Researcher: The target is a CBS domain-containing protein from Pseudoalteromonas: MSKLYVRDIMSPDFPALTADTELTDAITLLQKHHLIGAPVVDTQRHLVGFVSEQQMLKPLLNSSYFCDGKVQVGDLLATPALSVEAATTVVDLAQRMQQNNPKVYPVINEGKVIGIVTRSQVVAALKESYLSCAG

The starting binder is a nanobody, with both chains numbered sequentially: QLQLVESGGGLVQAGGSMRLSCAASGSISRYAMGWHRQAPGKQRELVAAIARFQENYDDSVKGRFTISRDNTKNTVYLQMNSLKVEDTAVYYCARYDRDTRRPDYWGQGTQVTVSS

Structure prediction before any mutation:
Amino acid sequence: MSKLYVRDIMSPDFPALTADTELTDAITLLQKHHLIGAPVVDTQRHLVGFVSEQQMLKPLLNSSYFCDGKVQVGDLLATPALSVEAATTVVDLAQRMQQNNPKVYPVINEGKVIGIVTRSQVVAALKESYLSCAG
Amino acid sequence: QLQLVESGGGLVQAGGSMRLSCAASGSISRYAMGWHRQAPGKQRELVAAIARFQENYDDSVKGRFTISRDNTKNTVYLQMNSLKVEDTAVYYCARYDRDTRRPDYWGQGTQVTVSS
């Protein structure tokens, strides 16, 4: 009976953004993928940040006051995002999710983003384990 | 080429306040900027960072420190309130590369010493 790892439940087909991605394109991409956030990567696919819909509210409200100047994803990035290693167990990630409250994590392997994992995916995986013990 | 010069450090009593400044020799308006610190025997760590529409803080300083910028003066500030002995460190200003988001320029650092 193998431990369940983040790489086993993650979405490897994810939208990746760059710092130069325009805000409106980022919004369209999130909507297309039904996501509330996405990783931001450099040209080598290393994680440089994570952008969420919550972060987009301020520039969207403030752009109505300025009318000029494009907003890029990089304008929303102050620090590298929290991430999780592909080899992290689902149980360990679940414990981290209790302590703070990120709903989506970039999944990294050797510094490169290889997927995303959501709280919904973690809950679904734990439900399977829970039902196994209940029976 | 870009020079970053920190100032405002010194000795302060615990519970006190201090404001650090980082003057840049060129425009910083299109860049995220940050304050890092290094205590003796420890690794350099992020304290606070500021981008156009976001600020971020290390958990140890949330509610006590405020990062801000004045792009017309090419200057970044760190207002430090309710200082603790644990805040004693050399504080460095950094500019972040637009693509990689890693520091590409550092200042020389300014010492902050908090006495009990």

Modeller: Every structure and binding outcome here is computed, and none is measured.

Researcher: What does R52H+T100A do to the binder?

Modeller: It scores far below the starting design. In CDR2, R52 forms a salt bridge with target D75 and hydrogen-bonds to the target's K70 backbone, while T100 in CDR3 makes little contact. Histidine may lack the reach and charge needed, but the mutant has no reliable pose to inspect.

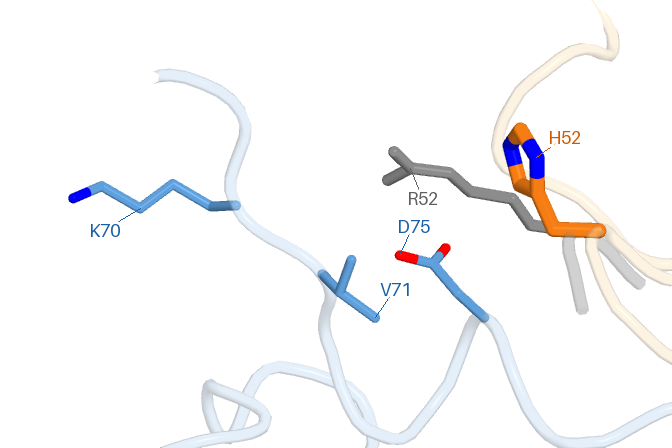
R52H beside target K70, V71 and D75, with the old side chain gray, the new one orange and target residues blue. Here and below, any dashes link polar atoms that lie close in one sampled model; the description keeps to bonds found in a majority of the models.

Researcher: And N56L+Y96V?

Modeller: Predicted affinity is much lower, with no convincing placement. Leucine cannot reproduce the side-chain hydrogen bonding of CDR2's N56, whose partner is target T79. Y96 in CDR3 only grazes target A78, though either edit could be responsible.

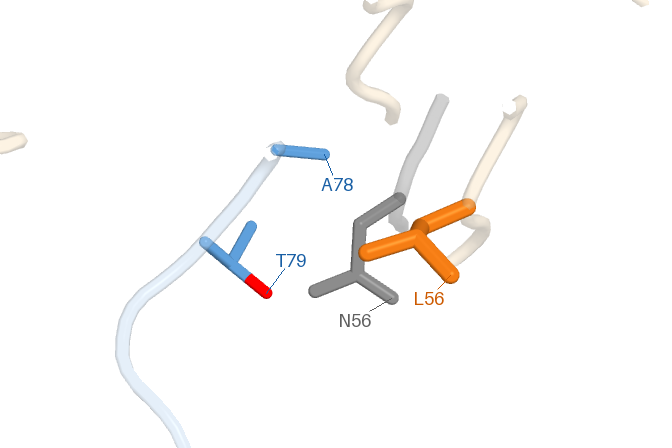
N56L with target A78 and T79.

Researcher: What about R52Y+N56L?

Modeller: This pair is expected to reduce affinity sharply. The new contacts are uncertain, but giving up both the salt bridge to target D75 and the hydrogen bond to target T79 is a plausible cause.

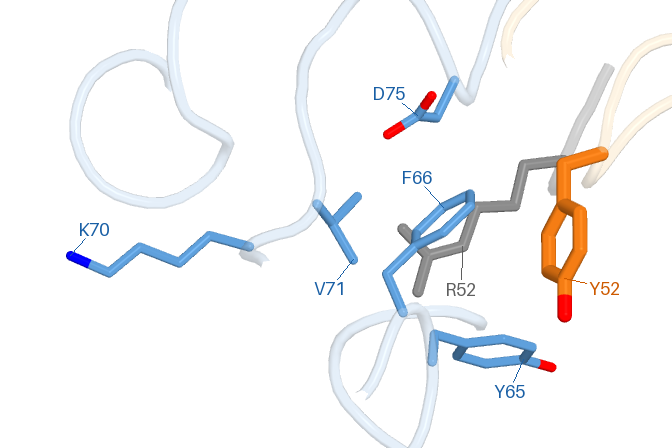
R52Y near target Y65, F66, K70 and D75.

Researcher: How does T100L+R101V fare in CDR3?

Modeller: It scores far below the start and cannot be placed reliably. R101 lies against target V48 and L77 and hydrogen-bonds to the backbone of target G74 and L77. Valine is probably too short to span that patch, although T100L may contribute.

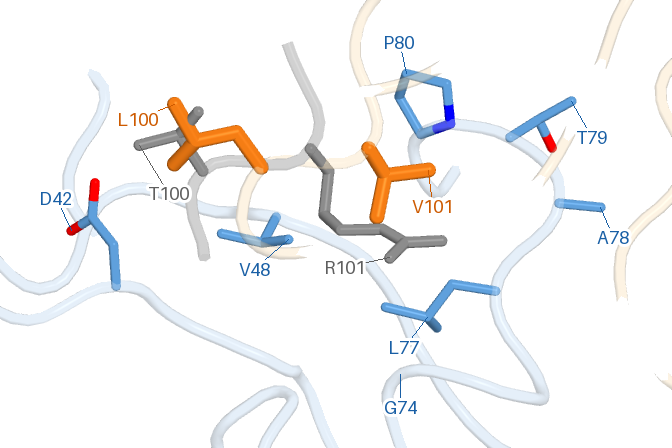
T100L+R101V with target D42, V48, G74 and L77.

Researcher: What happens with A51Y+R98V?

Modeller: Predicted affinity is far lower, and the binding mode is unresolved. A51 in CDR2 sits against target L77, where tyrosine may not fit. In CDR3, valine also forfeits R98's salt bridge to target D20 and hydrogen bond to target Q72.

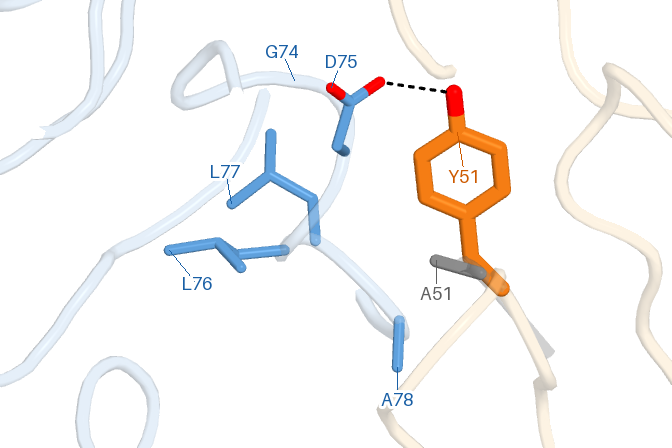
A51Y beside target G74 through A78.

Researcher: And Q54E+D99Y?

Modeller: It scores level with the start, which remains the best design so far. Like binder Q54, E54 hydrogen-bonds to target Q55, but it exchanges a bond to the target's A78 backbone for one to T79. In CDR3, Y99 leaves target D42 for A19 and D20, hydrogen-bonding to the latter. These trades may cancel out.

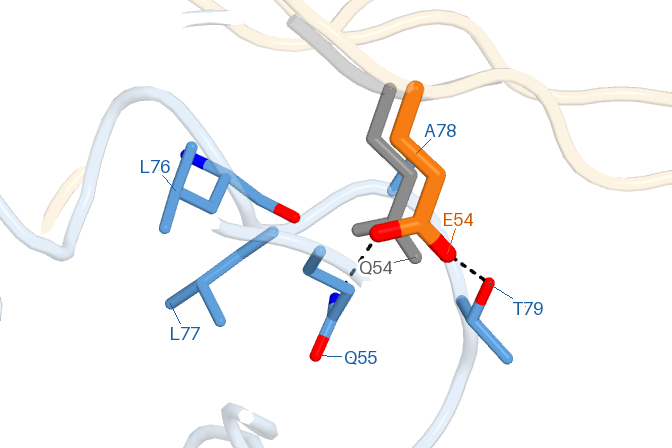
Binder Q54E with target Q55, A78 and T79.

Researcher: What comes of F53P+Q54M?

Modeller: The mutant scores far below the start, without a dependable pose. F53 in CDR2 nestles among target P59, V71, D75 and L76 and shares a backbone hydrogen bond with D75. Proline removes the aromatic ring and may distort the loop, while methionine lacks the polar amide of binder Q54.

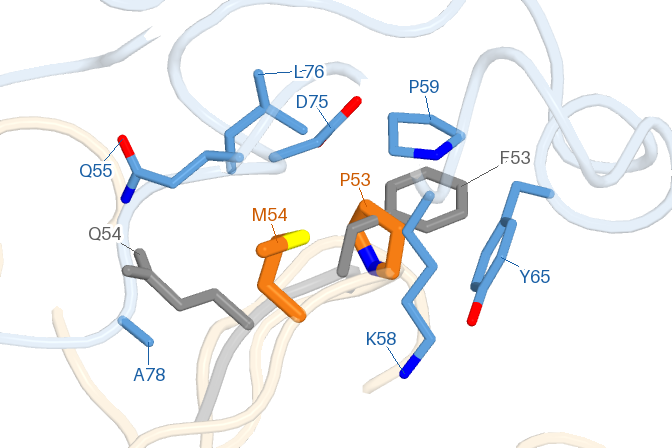
F53P+Q54M with target Q55, P59, D75 and L76.

Researcher: How about A32L+D99S?

Modeller: Predicted affinity is higher, making this the best design so far, and both edits carry forward. In CDR1, A32 hardly reaches target L77, whereas L32 rests on target A78. S99 largely gives up D99's contact with target D42, and binder A49 and A51 lose contacts too. Added hydrophobic contact or less repulsion between acids could explain the gain.

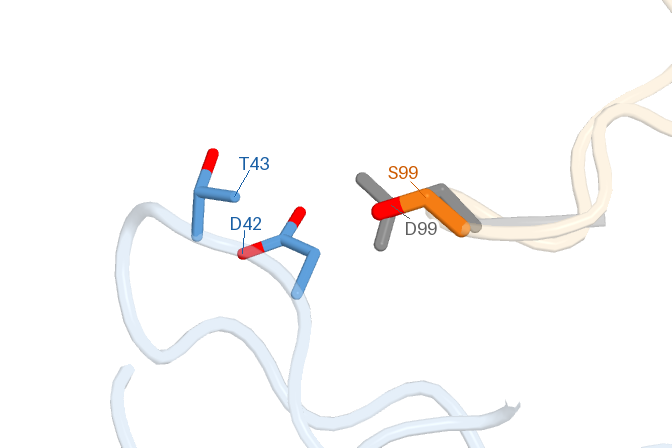
D99S beside target D42 and T43.

Researcher: On that background, what does F53D+E55F do?

Modeller: It is expected to reduce affinity. Of F53's contacts, which here include target K58, D53 keeps only that lysine. F55, like E55, merely skims target A78 and T79. Binder R98 gains a salt bridge to target D75, apparently too little to offset losing the ring.

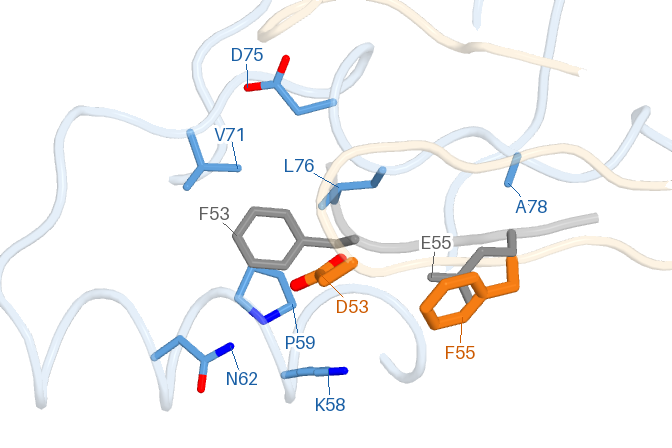
F53D+E55F with target K58, P59, D75 and A78.

Researcher: And F53N+R101N?

Modeller: That scores far below the best design so far, with no trustworthy pose. Small, polar asparagines probably replace neither F53's fit against target P59, V71 and L76 nor R101's reach to the target backbone.

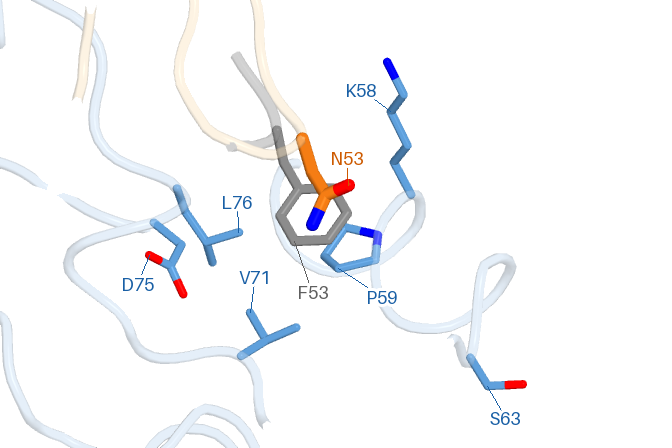
F53N among target K58, P59, V71 and L76.

Researcher: What about S99A+R101W?

Modeller: Predicted affinity is lower. Binder position 99 stays peripheral. W101 covers target A19, V48, G74 and L77 but loses arginine's hydrogen bonds to the backbone, so broader contact alone does not seem sufficient.

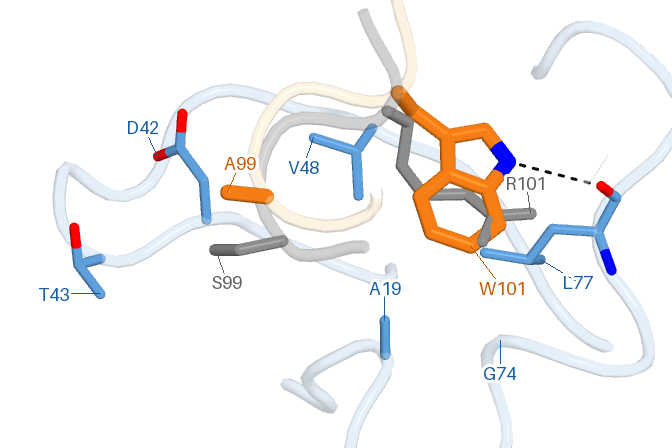
S99A+R101W with target A19, V48, G74 and L77.

Researcher: How does R98N+R101L compare?

Modeller: It is expected to reduce affinity greatly, and its placement is uncertain. The edits remove the charge that pairs with target D20 and the group that bonds to target G74 and L77. Their separate costs are unknown.

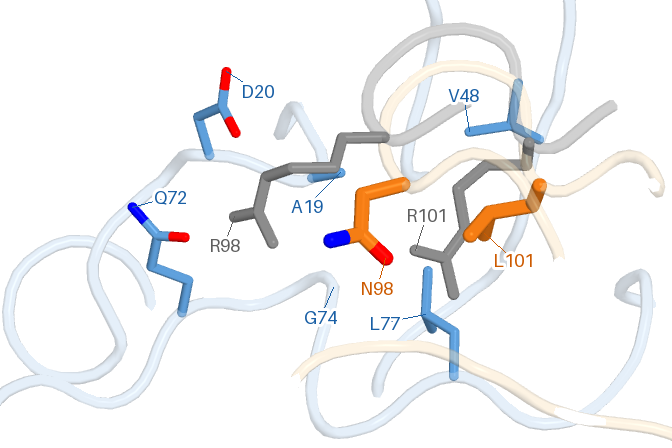
R98N+R101L near target D20, Q72, G74 and L77.

Researcher: And S99A+R101Q?

Modeller: Predicted affinity is essentially unchanged, so neither edit is kept. Q101 touches target V48 and L77 without arginine's hydrogen bonds, and binder R98 switches its salt bridge from target D20 to D75. Since the tryptophan mutant also carries S99A, glutamine is the better fit of the two, perhaps because it is slimmer and more polar.

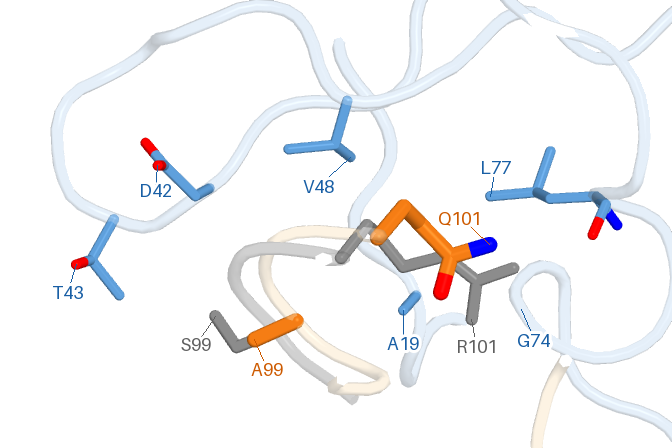
S99A+R101Q with target D42, V48 and L77.

Researcher: What does Q54Y+R98L give?

Modeller: It scores above the best design so far and takes its place, with both edits retained. Binder Q54 bonds to the backbone of target A78 and T79; Y54 instead lies along target Q55, K58 and L76 and bonds to the Q55 backbone. Binder F53 gains a hydrogen bond to target K58, and binder A51 meets target A78. L98 abandons target D20 and Q72, so tyrosine seems the likelier source of the gain, though no mutant isolates it.

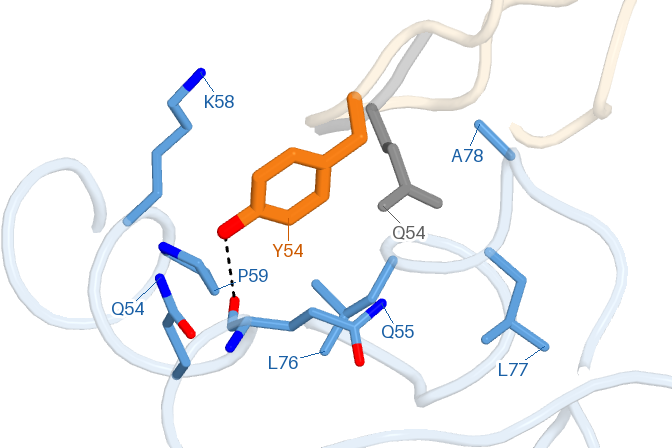
Binder Q54Y with target Q55, K58 and L76.

Researcher: From there, what about S99G+R101H?

Modeller: It scores about the same and is not adopted. H101 contacts target V48, G74 and L77, G99 stays marginal, and binder T100 settles against target D42. Again, arginine's hydrogen bonds look dispensable when a suitable polar side chain covers the patch.

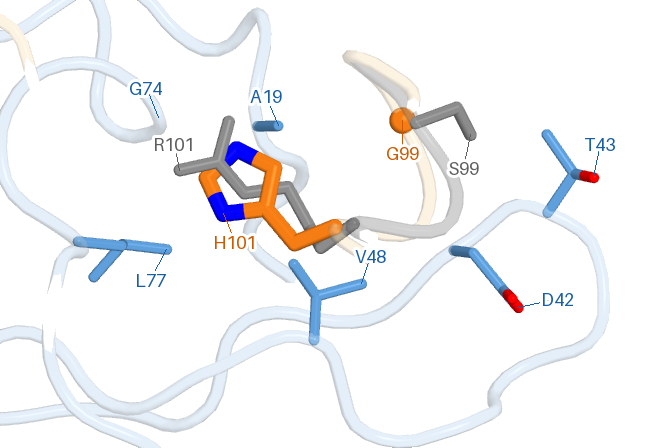
S99G+R101H beside target D42, V48, G74 and L77.

Researcher: And L32E+T100G?

Modeller: Predicted affinity is much lower, and no clear pose emerges. Glutamate puts a charge where L32 meets the nonpolar target A78, which is probably unfavorable. T100 scarcely contacts the target, but glycine could loosen CDR3.

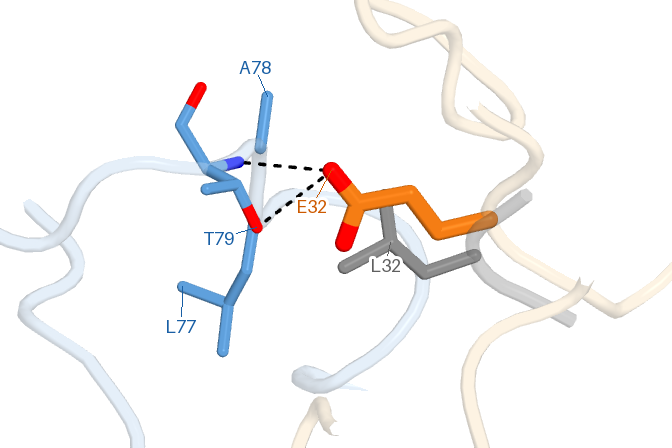
L32E with target L77, A78 and T79.

Researcher: What is the effect of A51L+F53S?

Modeller: These edits are expected to reduce affinity steeply. Serine cannot fill F53's space among target P59, V71 and L76, and leucine may crowd the spot where A51 meets target A78. Without a credible pose, both remain inferences.

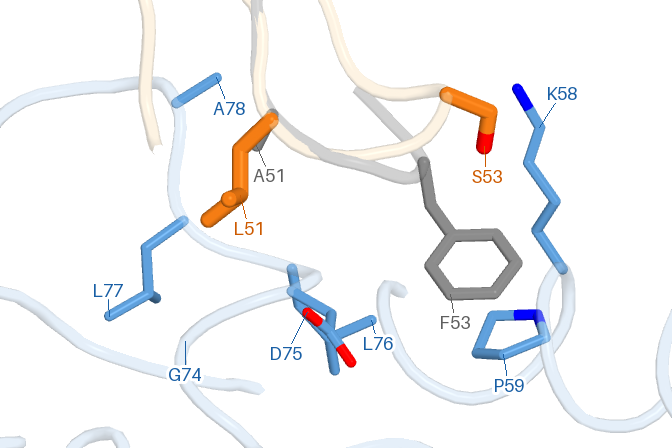
A51L+F53S laid onto the earlier design's pose, with target P59, L76 and A78.

Researcher: How about F53H+N56V?

Modeller: It scores far below the best design so far, with its contacts unresolved. Histidine keeps a ring but may be too polar for F53's site, while branched valine may fit poorly where N56 touches target A78 and T79.

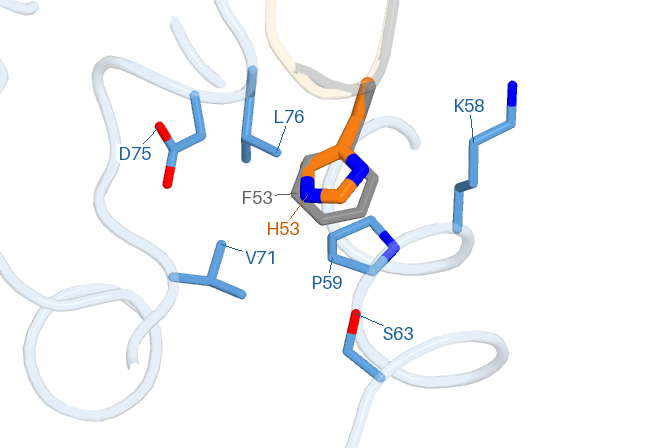
F53H laid onto the earlier design's pose, with target K58, P59, V71 and L76.

Researcher: Which design is best overall?

Modeller: A32L+Q54Y+R98L+D99S scores far above the start, with moderate confidence in its predicted interface. Its sequence is: QLQLVESGGGLVQAGGSMRLSCAASGSISRYLMGWHRQAPGKQRELVAAIARFYENYDDSVKGRFTISRDNTKNTVYLQMNSLKVEDTAVYYCARYDLSTRRPDYWGQGTQVTVSS

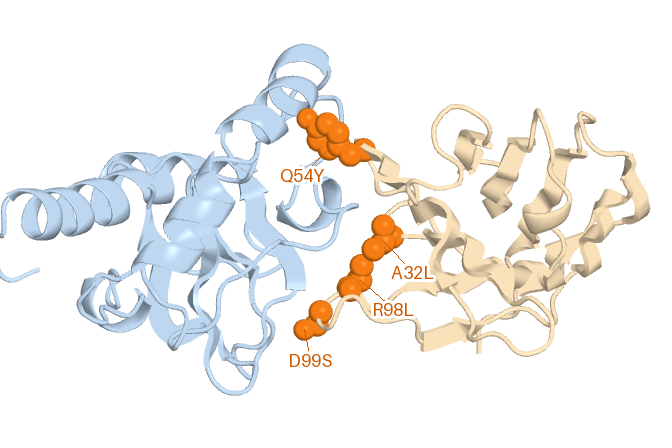
The final complex, with the target pale blue, the binder pale orange and side chains that differ from the start as orange spheres.

Researcher: What does this target want from a binder?

Modeller: The predictions favor an interface centered on CDR2: R52 pairing with target D75, hydrophobic F53 among target P59, V71 and L76, and Y54 along target Q55 and K58. Around target A78 and T79, they favor the binder's nonpolar L32, small A51 and polar N56. Binder R30 also pairs with target D75, but is untested. At binder position 101, arginine, glutamine or histidine suits the patch around target V48 and L77, while positions 98 and 99 need no charge.

Because the edits come in pairs, individual blame is tentative. Still, the predictions argue against replacing binder R52, F53 or N56, adding bulk at 51, putting an acid at 32, or using valine, leucine, asparagine or tryptophan at 101.